Student: The target is acetolactate synthase from Desulfobulbus.

Target sequence: MNTAILRLTVNNHPGVMLQICGLFARRAFNLEGIFCNAIDQGATSCIWLTVDETDKLEQVIKQLAKLEDVLAIEERDDARARIQEMEALMARIA

Starting nanobody, numbered sequentially along its chain: QVQLVESGGGVVQPGRSLRLSCAASGFRFGVTGMGWYRQAPGKQRELVASIDMDGSDTNYADSVKGRFTISRDNSKNTMYLQMNSLKPEDTAVYYCAKLKLYDRRGIYDYWGQGTQVTVSS

Co-folded model of the target and the binder:
Amino acid sequence: MNTAILRLTVNNHPGVMLQICGLFARRAFNLEGIFCNAIDQGATSCIWLTVDETDKLEQVIKQLAKLEDVLAIEERDDARARIQEMEALMARIA
Amino acid sequence: QVQLVESGGGVVQPGRSLRLSCAASGFRFGVTGMGWYRQAPGKQRELVASIDMDGSDTNYADSVKGRFTISRDNSKNTMYLQMNSLKPEDTAVYYCAKLKLYDRRGIYDYWGQGTQVTVSS
């Protein structure tokens, strides 16, 4: 219940996912969910992150914004229901 | 609910100064890029100044560079525009605007109601 939905737009370069996940791991900040798809004919990727809503979240957002390949970060509480539907679908086809 | 409330507008003579304030709520102000837009009668809304989330990166329209200073106080969720050496061509409604949380491409997604600045002799 205390989670935030973030949408990142990033350059689709090798290693960008490692940088993002490493940032969370280094801060012992758990990612509850991650979905990634290429957009713009493969030039960029859309990454959906479900993260814990803590007082450290703004610090993590600032660090993500410093990554060269991160072009945009949006908070998308309006997408929560759709993210939950995707999680349920993935659980069913497993 | 996002709220951006501008204040500090008024009628002043050329060469004088005004300081605009934008009180923000309903979003994570401390990690959100902000900007000031203005719209003069019969003209399109134009970006006047922008400032990143920690205040380290600012940009200005050529027409105001050296005269206007954008700043922010994240502890008060407030952005400011110090407008010095005001000219009649600065007459406009000034709007506070926010980016989507963070956007290097400069896409703004919300504007306030605006505050009128009138510079006339």

Tutor: The structures and binding effects discussed here, however plausible, are computed rather than measured.

Student: What does the first trial, Tyr102→Glu/Asp103→Glu in the binder's CDR3, do?

Tutor: It gives a poorer predicted binder, so the starting design remains the parent sequence. An aromatic ring gives way to an acid, and the neighboring acid lengthens. Neither design is placed reliably on the target, so contacts cannot explain the result.

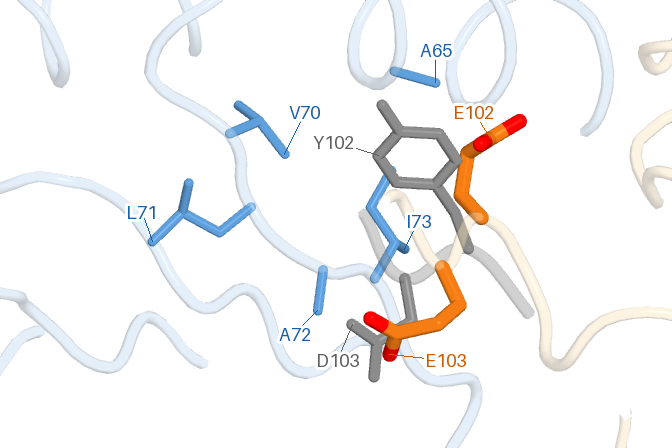
Tyr102→Glu/Asp103→Glu near target Ala65 and Val70 to Ile73, with old side chains gray, new ones orange and target residues blue. In every panel, a dashed line is a polar contact in that particular model; the text follows the consensus of the predictions, so the two can differ.

Student: And Met53→Asp/Tyr102→Asn, in CDR2 and CDR3?

Tutor: This variant is also predicted to bind more weakly. Two bulky side chains become smaller and more polar, but there is still no dependable structure to interpret.

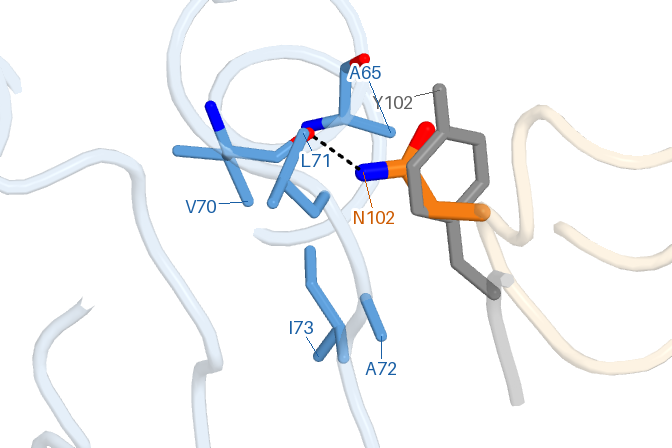
Tyr102→Asn with target Ala65 and Val70 to Ile73.

Student: What about Val31→Ile in CDR1?

Tutor: It is predicted to bind far more tightly and becomes the parent sequence. The binder now has a defined placement, with Ile31 against Glu58, Ile61 and Lys62 on a target helix. The added carbon may improve the fit against Ile61 and the nonpolar stems of its charged neighbors, though valine's earlier contacts are unknown.

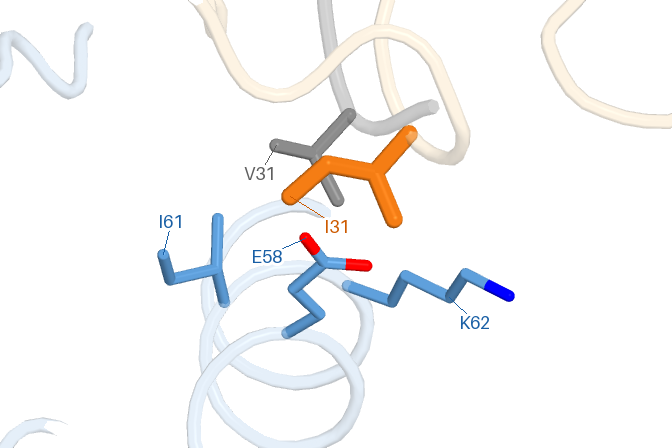
Val31→Ile beside target Glu58, Ile61 and Lys62.

Student: How does Arg28→Asn/Ile31→Leu, both in CDR1, fare?

Tutor: Predicted binding is far weaker. In the parent sequence, Arg28 forms salt bridges with target Glu53, Glu58 and Glu75, which neutral asparagine cannot make. Leucine also branches differently from the isoleucine lying against the helix. The variant has no reliable placement, and either change could be responsible.

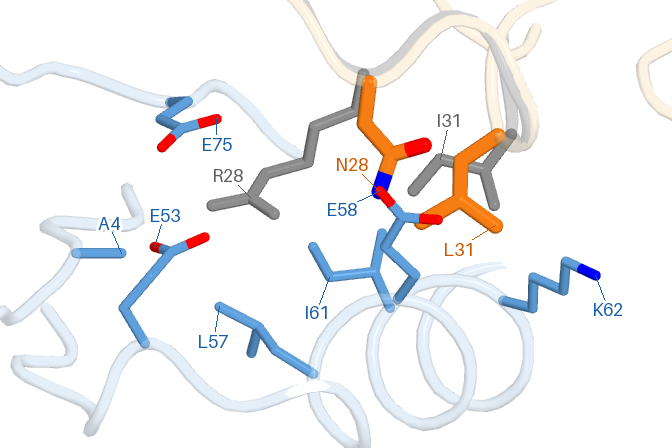
Arg28→Asn/Ile31→Leu overlaid on the parent's pose, near target Glu53, Glu58, Ile61, Lys62 and Glu75.

Student: What happens with Arg28→Tyr/Tyr102→Val?

Tutor: That is a far poorer predicted binder, with an uncertain position on the target. Binder Tyr102 normally rests against target Ala65 and Val70 to Ile73, and its backbone hydrogen-bonds to that of Ile73 in a strand. Valine probably cannot cover so broad a surface, but Arg28's charge disappears too, so the effects cannot be separated.

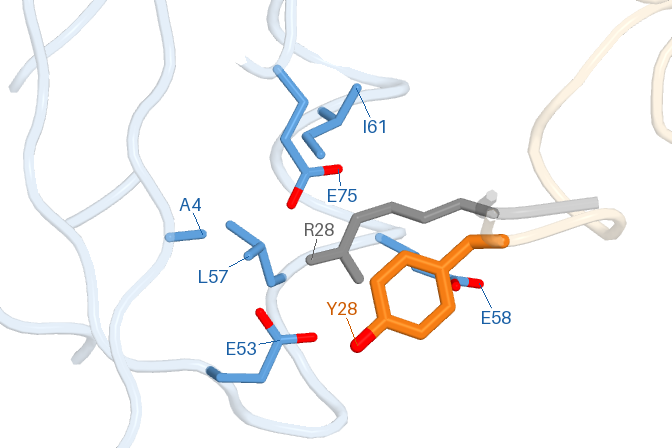
Arg28→Tyr superimposed on the parent's pose, with target Glu53, Glu58 and Glu75.

Student: And Asp54→Glu/Lys100→Asn, in CDR2 and CDR3?

Tutor: The pair is predicted to bind more tightly, and both changes are carried forward. Neither old residue has a lasting target contact. Glu54 only grazes target Lys62 and Lys66, while Asn100 lies against target Glu74 and hydrogen-bonds to the backbone of Glu75.

Binder Leu101 also gains contact with target Glu75, and binder Arg104 with target Glu68, although Tyr102 loses target Val70. A short amide plausibly suits the strand's exposed backbone, but this trial does not isolate it.

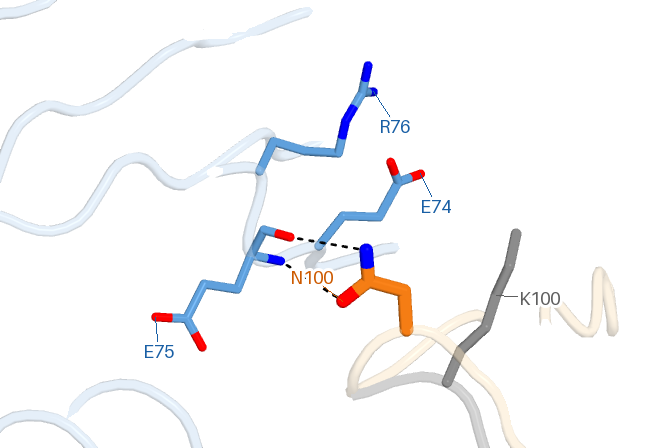
Lys100→Asn alongside target Glu74, Glu75 and Arg76.

Student: What does Arg28→Asp do alone?

Tutor: It makes a far poorer predicted binder. The salt bridges to target Glu53, Glu58 and Glu75 vanish, and aspartate puts a negative charge near Glu58. Lost attraction and added repulsion probably outweigh the firmer contact that binder Glu54 gains with target Lys62.

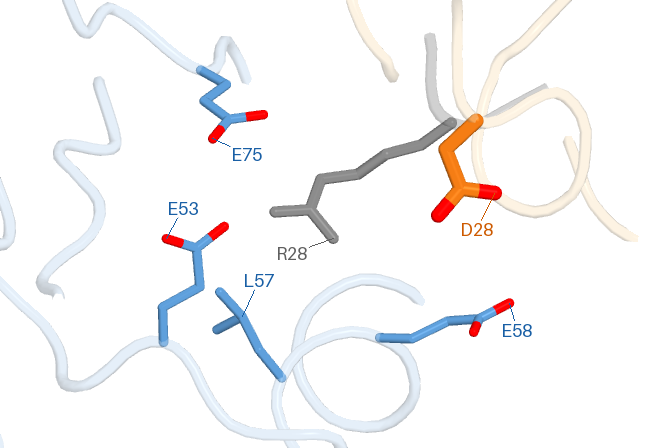
Arg28→Asp among target Glu53, Leu57, Glu58 and Glu75.

Student: How about Ile31→Met/Asp103→Phe?

Tutor: The design is expected to bind far more weakly. Binder Asp103 touches target Ala72 and sits near the like-charged Glu74, so removing its charge might seem helpful. However, phenylalanine adds bulk, while flexible methionine replaces the branched Ile31 at the helix. No trustworthy complex emerges to show which matters.

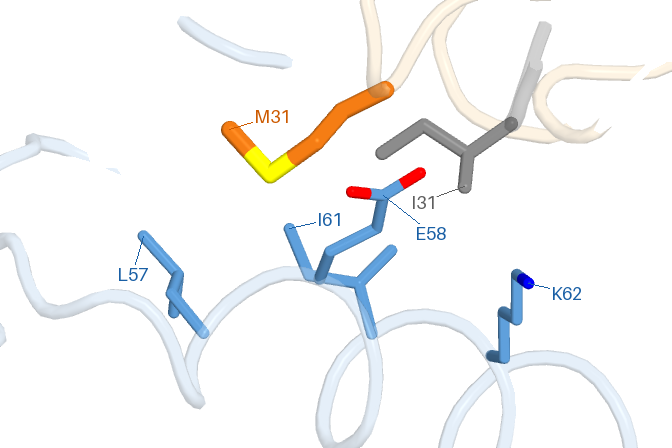
Ile31→Met with target Leu57, Glu58, Ile61 and Lys62.

Student: What comes of Arg104→Asn/Arg105→Tyr in CDR3?

Tutor: Modelled binding is far weaker, and the placement becomes unreliable. Binder Arg104 had hydrogen-bonded to the target loop backbone at Leu67, Glu68 and Val70, and paired backbones with Leu71. Binder Arg105 had formed a salt bridge with target Glu74, despite lying near target Arg7. Losing long, positive side chains beside these acidic residues may be the cost.

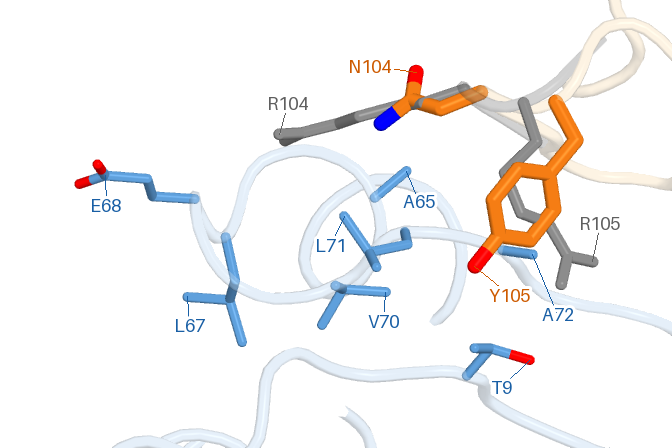
Arg104→Asn/Arg105→Tyr near target Leu67, Glu68, Val70 and Leu71.

Student: And Leu101→Gly, in the same binder loop?

Tutor: It is predicted to bind far more weakly. Leucine spans target Ile61 on the helix and Ile73 and Glu75 on the strand, whereas glycine scarcely reaches Ile73. Binder Asn100 also loses its hydrogen bond to target Glu75, and Arg104 its hold on target Glu68. This suggests that leucine both fills a hydrophobic space and steadies CDR3.

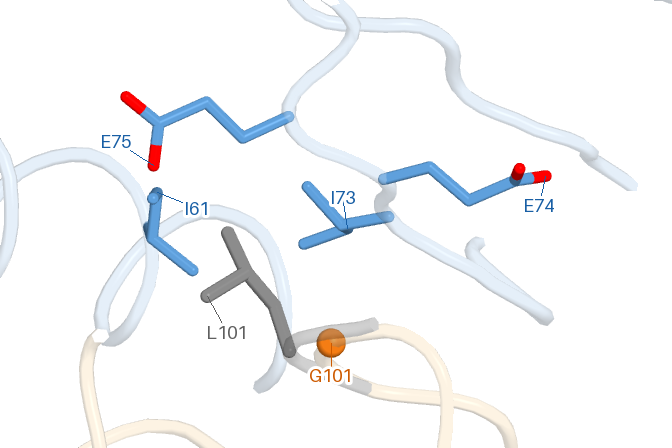
Leu101→Gly facing target Ile61, Ile73, Glu74 and Glu75.

Student: What about Arg104→Lys/Gly106→Leu?

Tutor: This is a better predicted binder and becomes the parent sequence. Lys104 keeps the hydrogen bond to target Glu68's backbone, along with the packing and backbone pairing at Leu71, but drops arginine's bonds to Leu67 and Val70. Binder position 106 has no persistent target contact before or after. The contacts therefore do not explain the gain; leucine might restrict the loop's flexibility.

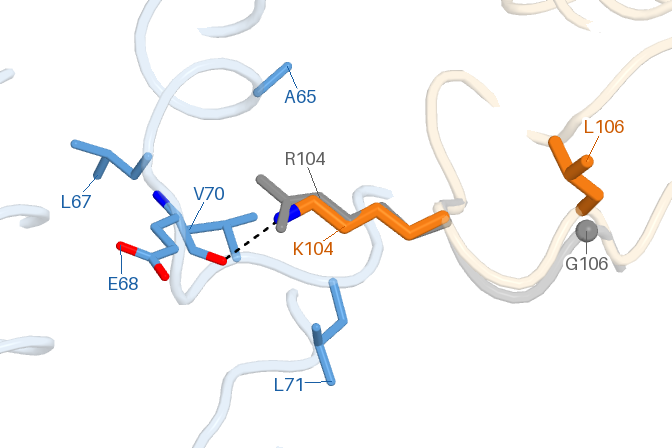
Arg104→Lys/Gly106→Leu with target Leu67, Glu68, Val70 and Leu71.

Student: How does Asn100→Asp/Tyr102→Ala compare?

Tutor: It is a far poorer predicted binder, with no settled placement. Aspartate brings negative charge to where Asn100 met target Glu74 and Glu75, and cannot donate a hydrogen bond as the amide can. Alanine removes the ring covering target Ala65 and Leu71 to Ile73, plus the hydroxyl bonded to Ala65's backbone. Both changes could contribute.

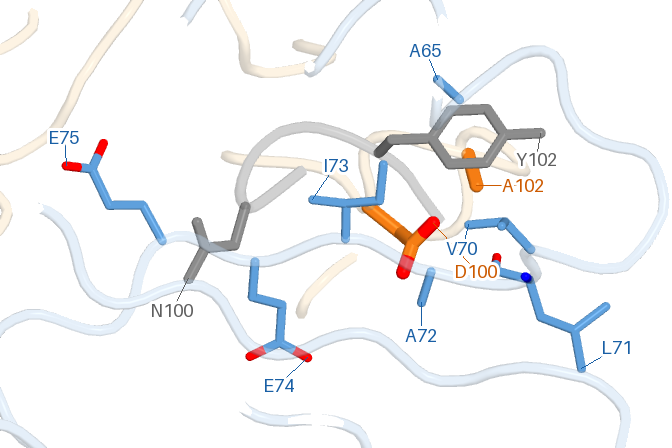
Asn100→Asp/Tyr102→Ala beside target Ala65 and Val70 to Glu75.

Student: And Gly30→Asp/Tyr102→Met?

Tutor: Again, predicted binding is far weaker. Gly30, in CDR1, only brushes target Lys62, but aspartate there could alter the loop's shape. Methionine is hydrophobic yet lacks Tyr102's flat ring and hydroxyl. These remain possible reasons, since the variant's position is unresolved.

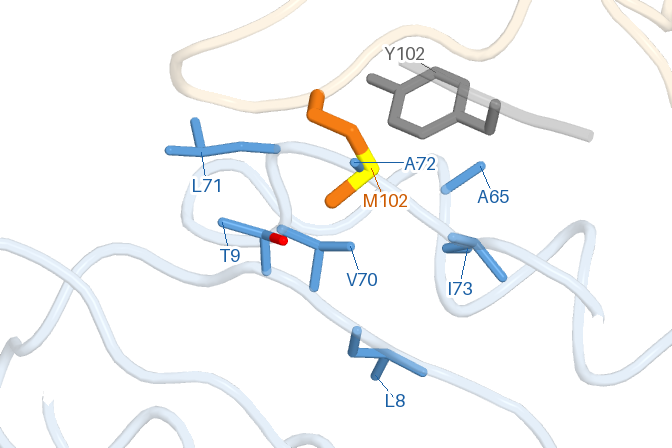
Tyr102→Met laid onto the parent's pose, near target Ala65 and Val70 to Ile73.

Student: What is the effect of Arg28→Leu?

Tutor: The variant is predicted to bind far more weakly. Leucine makes only glancing contact with target Glu58, and the salt bridges are gone. Since a neutral residue fares badly here, as aspartate does, arginine's attraction to the acidic patch seems important in itself.

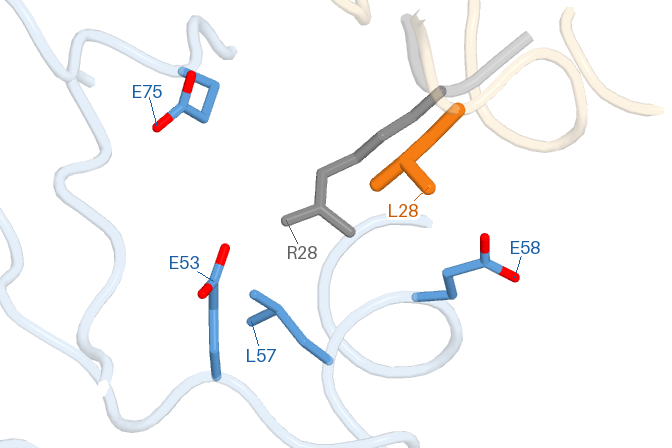
Arg28→Leu with target Glu53, Leu57, Glu58 and Glu75.

Student: What about Asn100→Tyr/Asp103→Leu?

Tutor: A far poorer predicted binder results. The old residues sit along the target strand, Asn100 at Glu74 and Glu75, and Asp103 at Ala72. Larger, less polar replacements may fit badly there, but the modelled complex is too uncertain to tell.

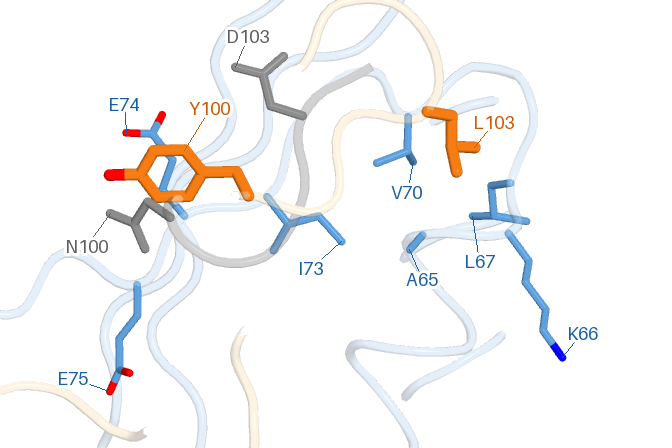
Asn100→Tyr/Asp103→Leu with target Ala65 to Leu67 and Ile73 to Glu75.

Student: And Ile31→Arg/Leu101→Phe?

Tutor: This pair is expected to bind far more weakly and has no dependable placement. Binder Ile31 and Leu101 both touch target Ile61, forming a small hydrophobic cluster. A long charged chain and a rigid ring could each disrupt it.

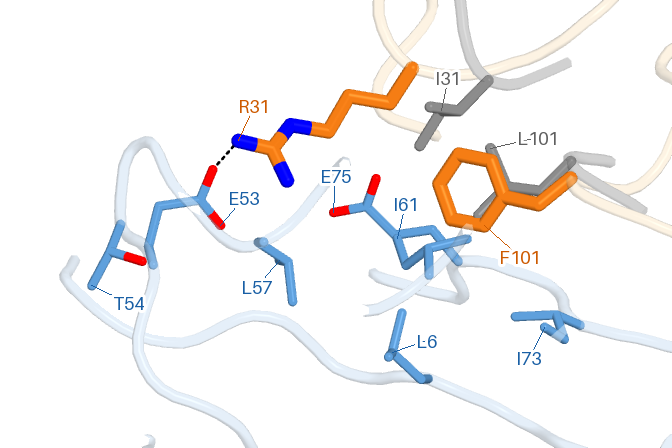
Ile31→Arg/Leu101→Phe near target Leu57, Ile61, Ile73 and Glu75.

Student: How does Ile31→Val/Tyr108→Phe turn out?

Tutor: It is predicted to bind more tightly, and both changes enter the parent sequence. Val31 touches target Glu58, Ile61 and Lys62 just as isoleucine does, while CDR3 position 108 makes no sustained target contact with either ring. Binder Met53 gains contact with target Ala65, and Arg28 loses its salt bridge to target Glu58.

These shifts do not clearly explain the gain. Valine is the starting residue, so isoleucine's earlier advantage may depend on the surrounding sequence, or Phe108 may offset its loss.

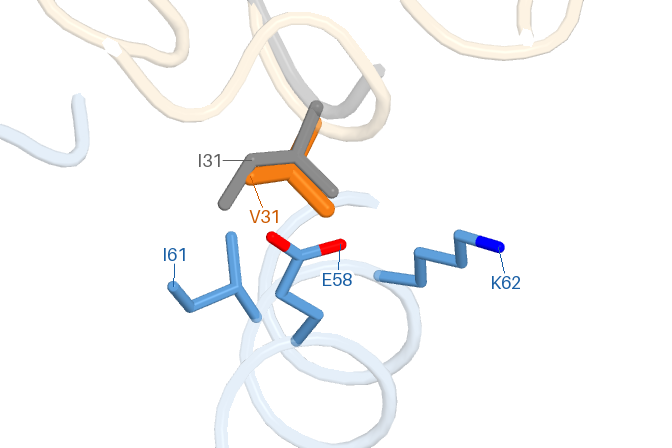
Ile31→Val against target Glu58, Ile61 and Lys62.

Student: What does Ile107→Val in CDR3 do?

Tutor: Predicted binding is essentially unchanged, so the parent sequence keeps isoleucine. Neither side chain consistently touches the target, which probably explains why trimming a carbon matters little.

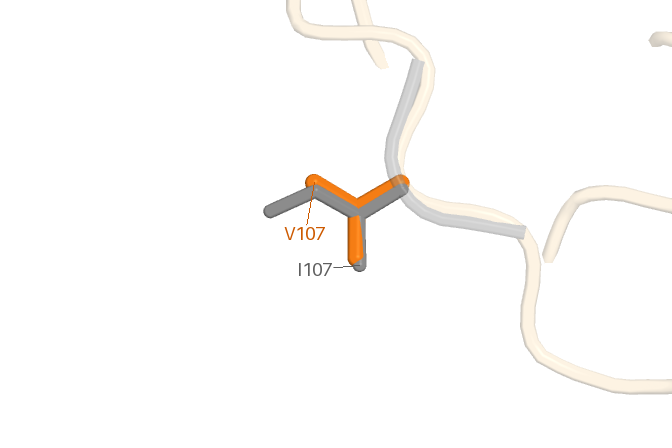
Ile107→Val, with no target residue near enough to be drawn.

Student: Which design is best overall?

Tutor: The one produced by Ile31→Val/Tyr108→Phe, a far better predicted binder than the start, with a confidently modelled interface. Its net changes are Asp54→Glu/Lys100→Asn/Arg104→Lys/Gly106→Leu/Tyr108→Phe.

Final sequence: QVQLVESGGGVVQPGRSLRLSCAASGFRFGVTGMGWYRQAPGKQRELVASIDMEGSDTNYADSVKGRFTISRDNSKNTMYLQMNSLKPEDTAVYYCAKLNLYDKRLIFDYWGQGTQVTVSS

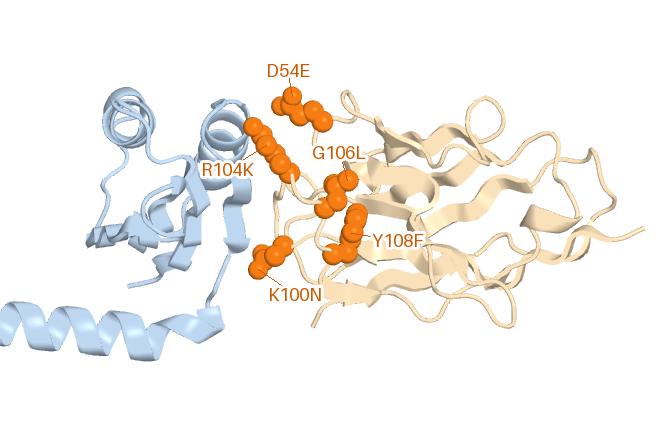
The final complex, with the target pale blue, the binder pale orange and side chains that differ from the start as orange spheres.

Student: So what does this target want from a binder?

Tutor: The predictions favor arginine at binder position 28, facing target Glu53 and Glu75, and leucine at 101, bridging target Ile61 and Ile73. Single changes support both. Against the target helix, they favor a compact, branched valine or isoleucine at binder position 31, with Met53 adding contact.

Along the target strand and adjoining loop, they favor a small hydrogen-bond donor, asparagine, at binder position 100, tyrosine's ring and hydroxyl at 102, a small aspartate at 103, and a long positive side chain at 104, lysine in the best design. The backbones of 102 and 104 pair with target Ile73 and Leu71. These preferences are less certain because they come from paired changes, as do Glu54, Leu106 and Phe108.

The predictions argue most clearly against removing the positive charge at 28 or the side chain at 101. More tentatively, they discourage replacing Tyr102, adding bulk at 100, 101 or 103, or neutralizing 104 and 105 together.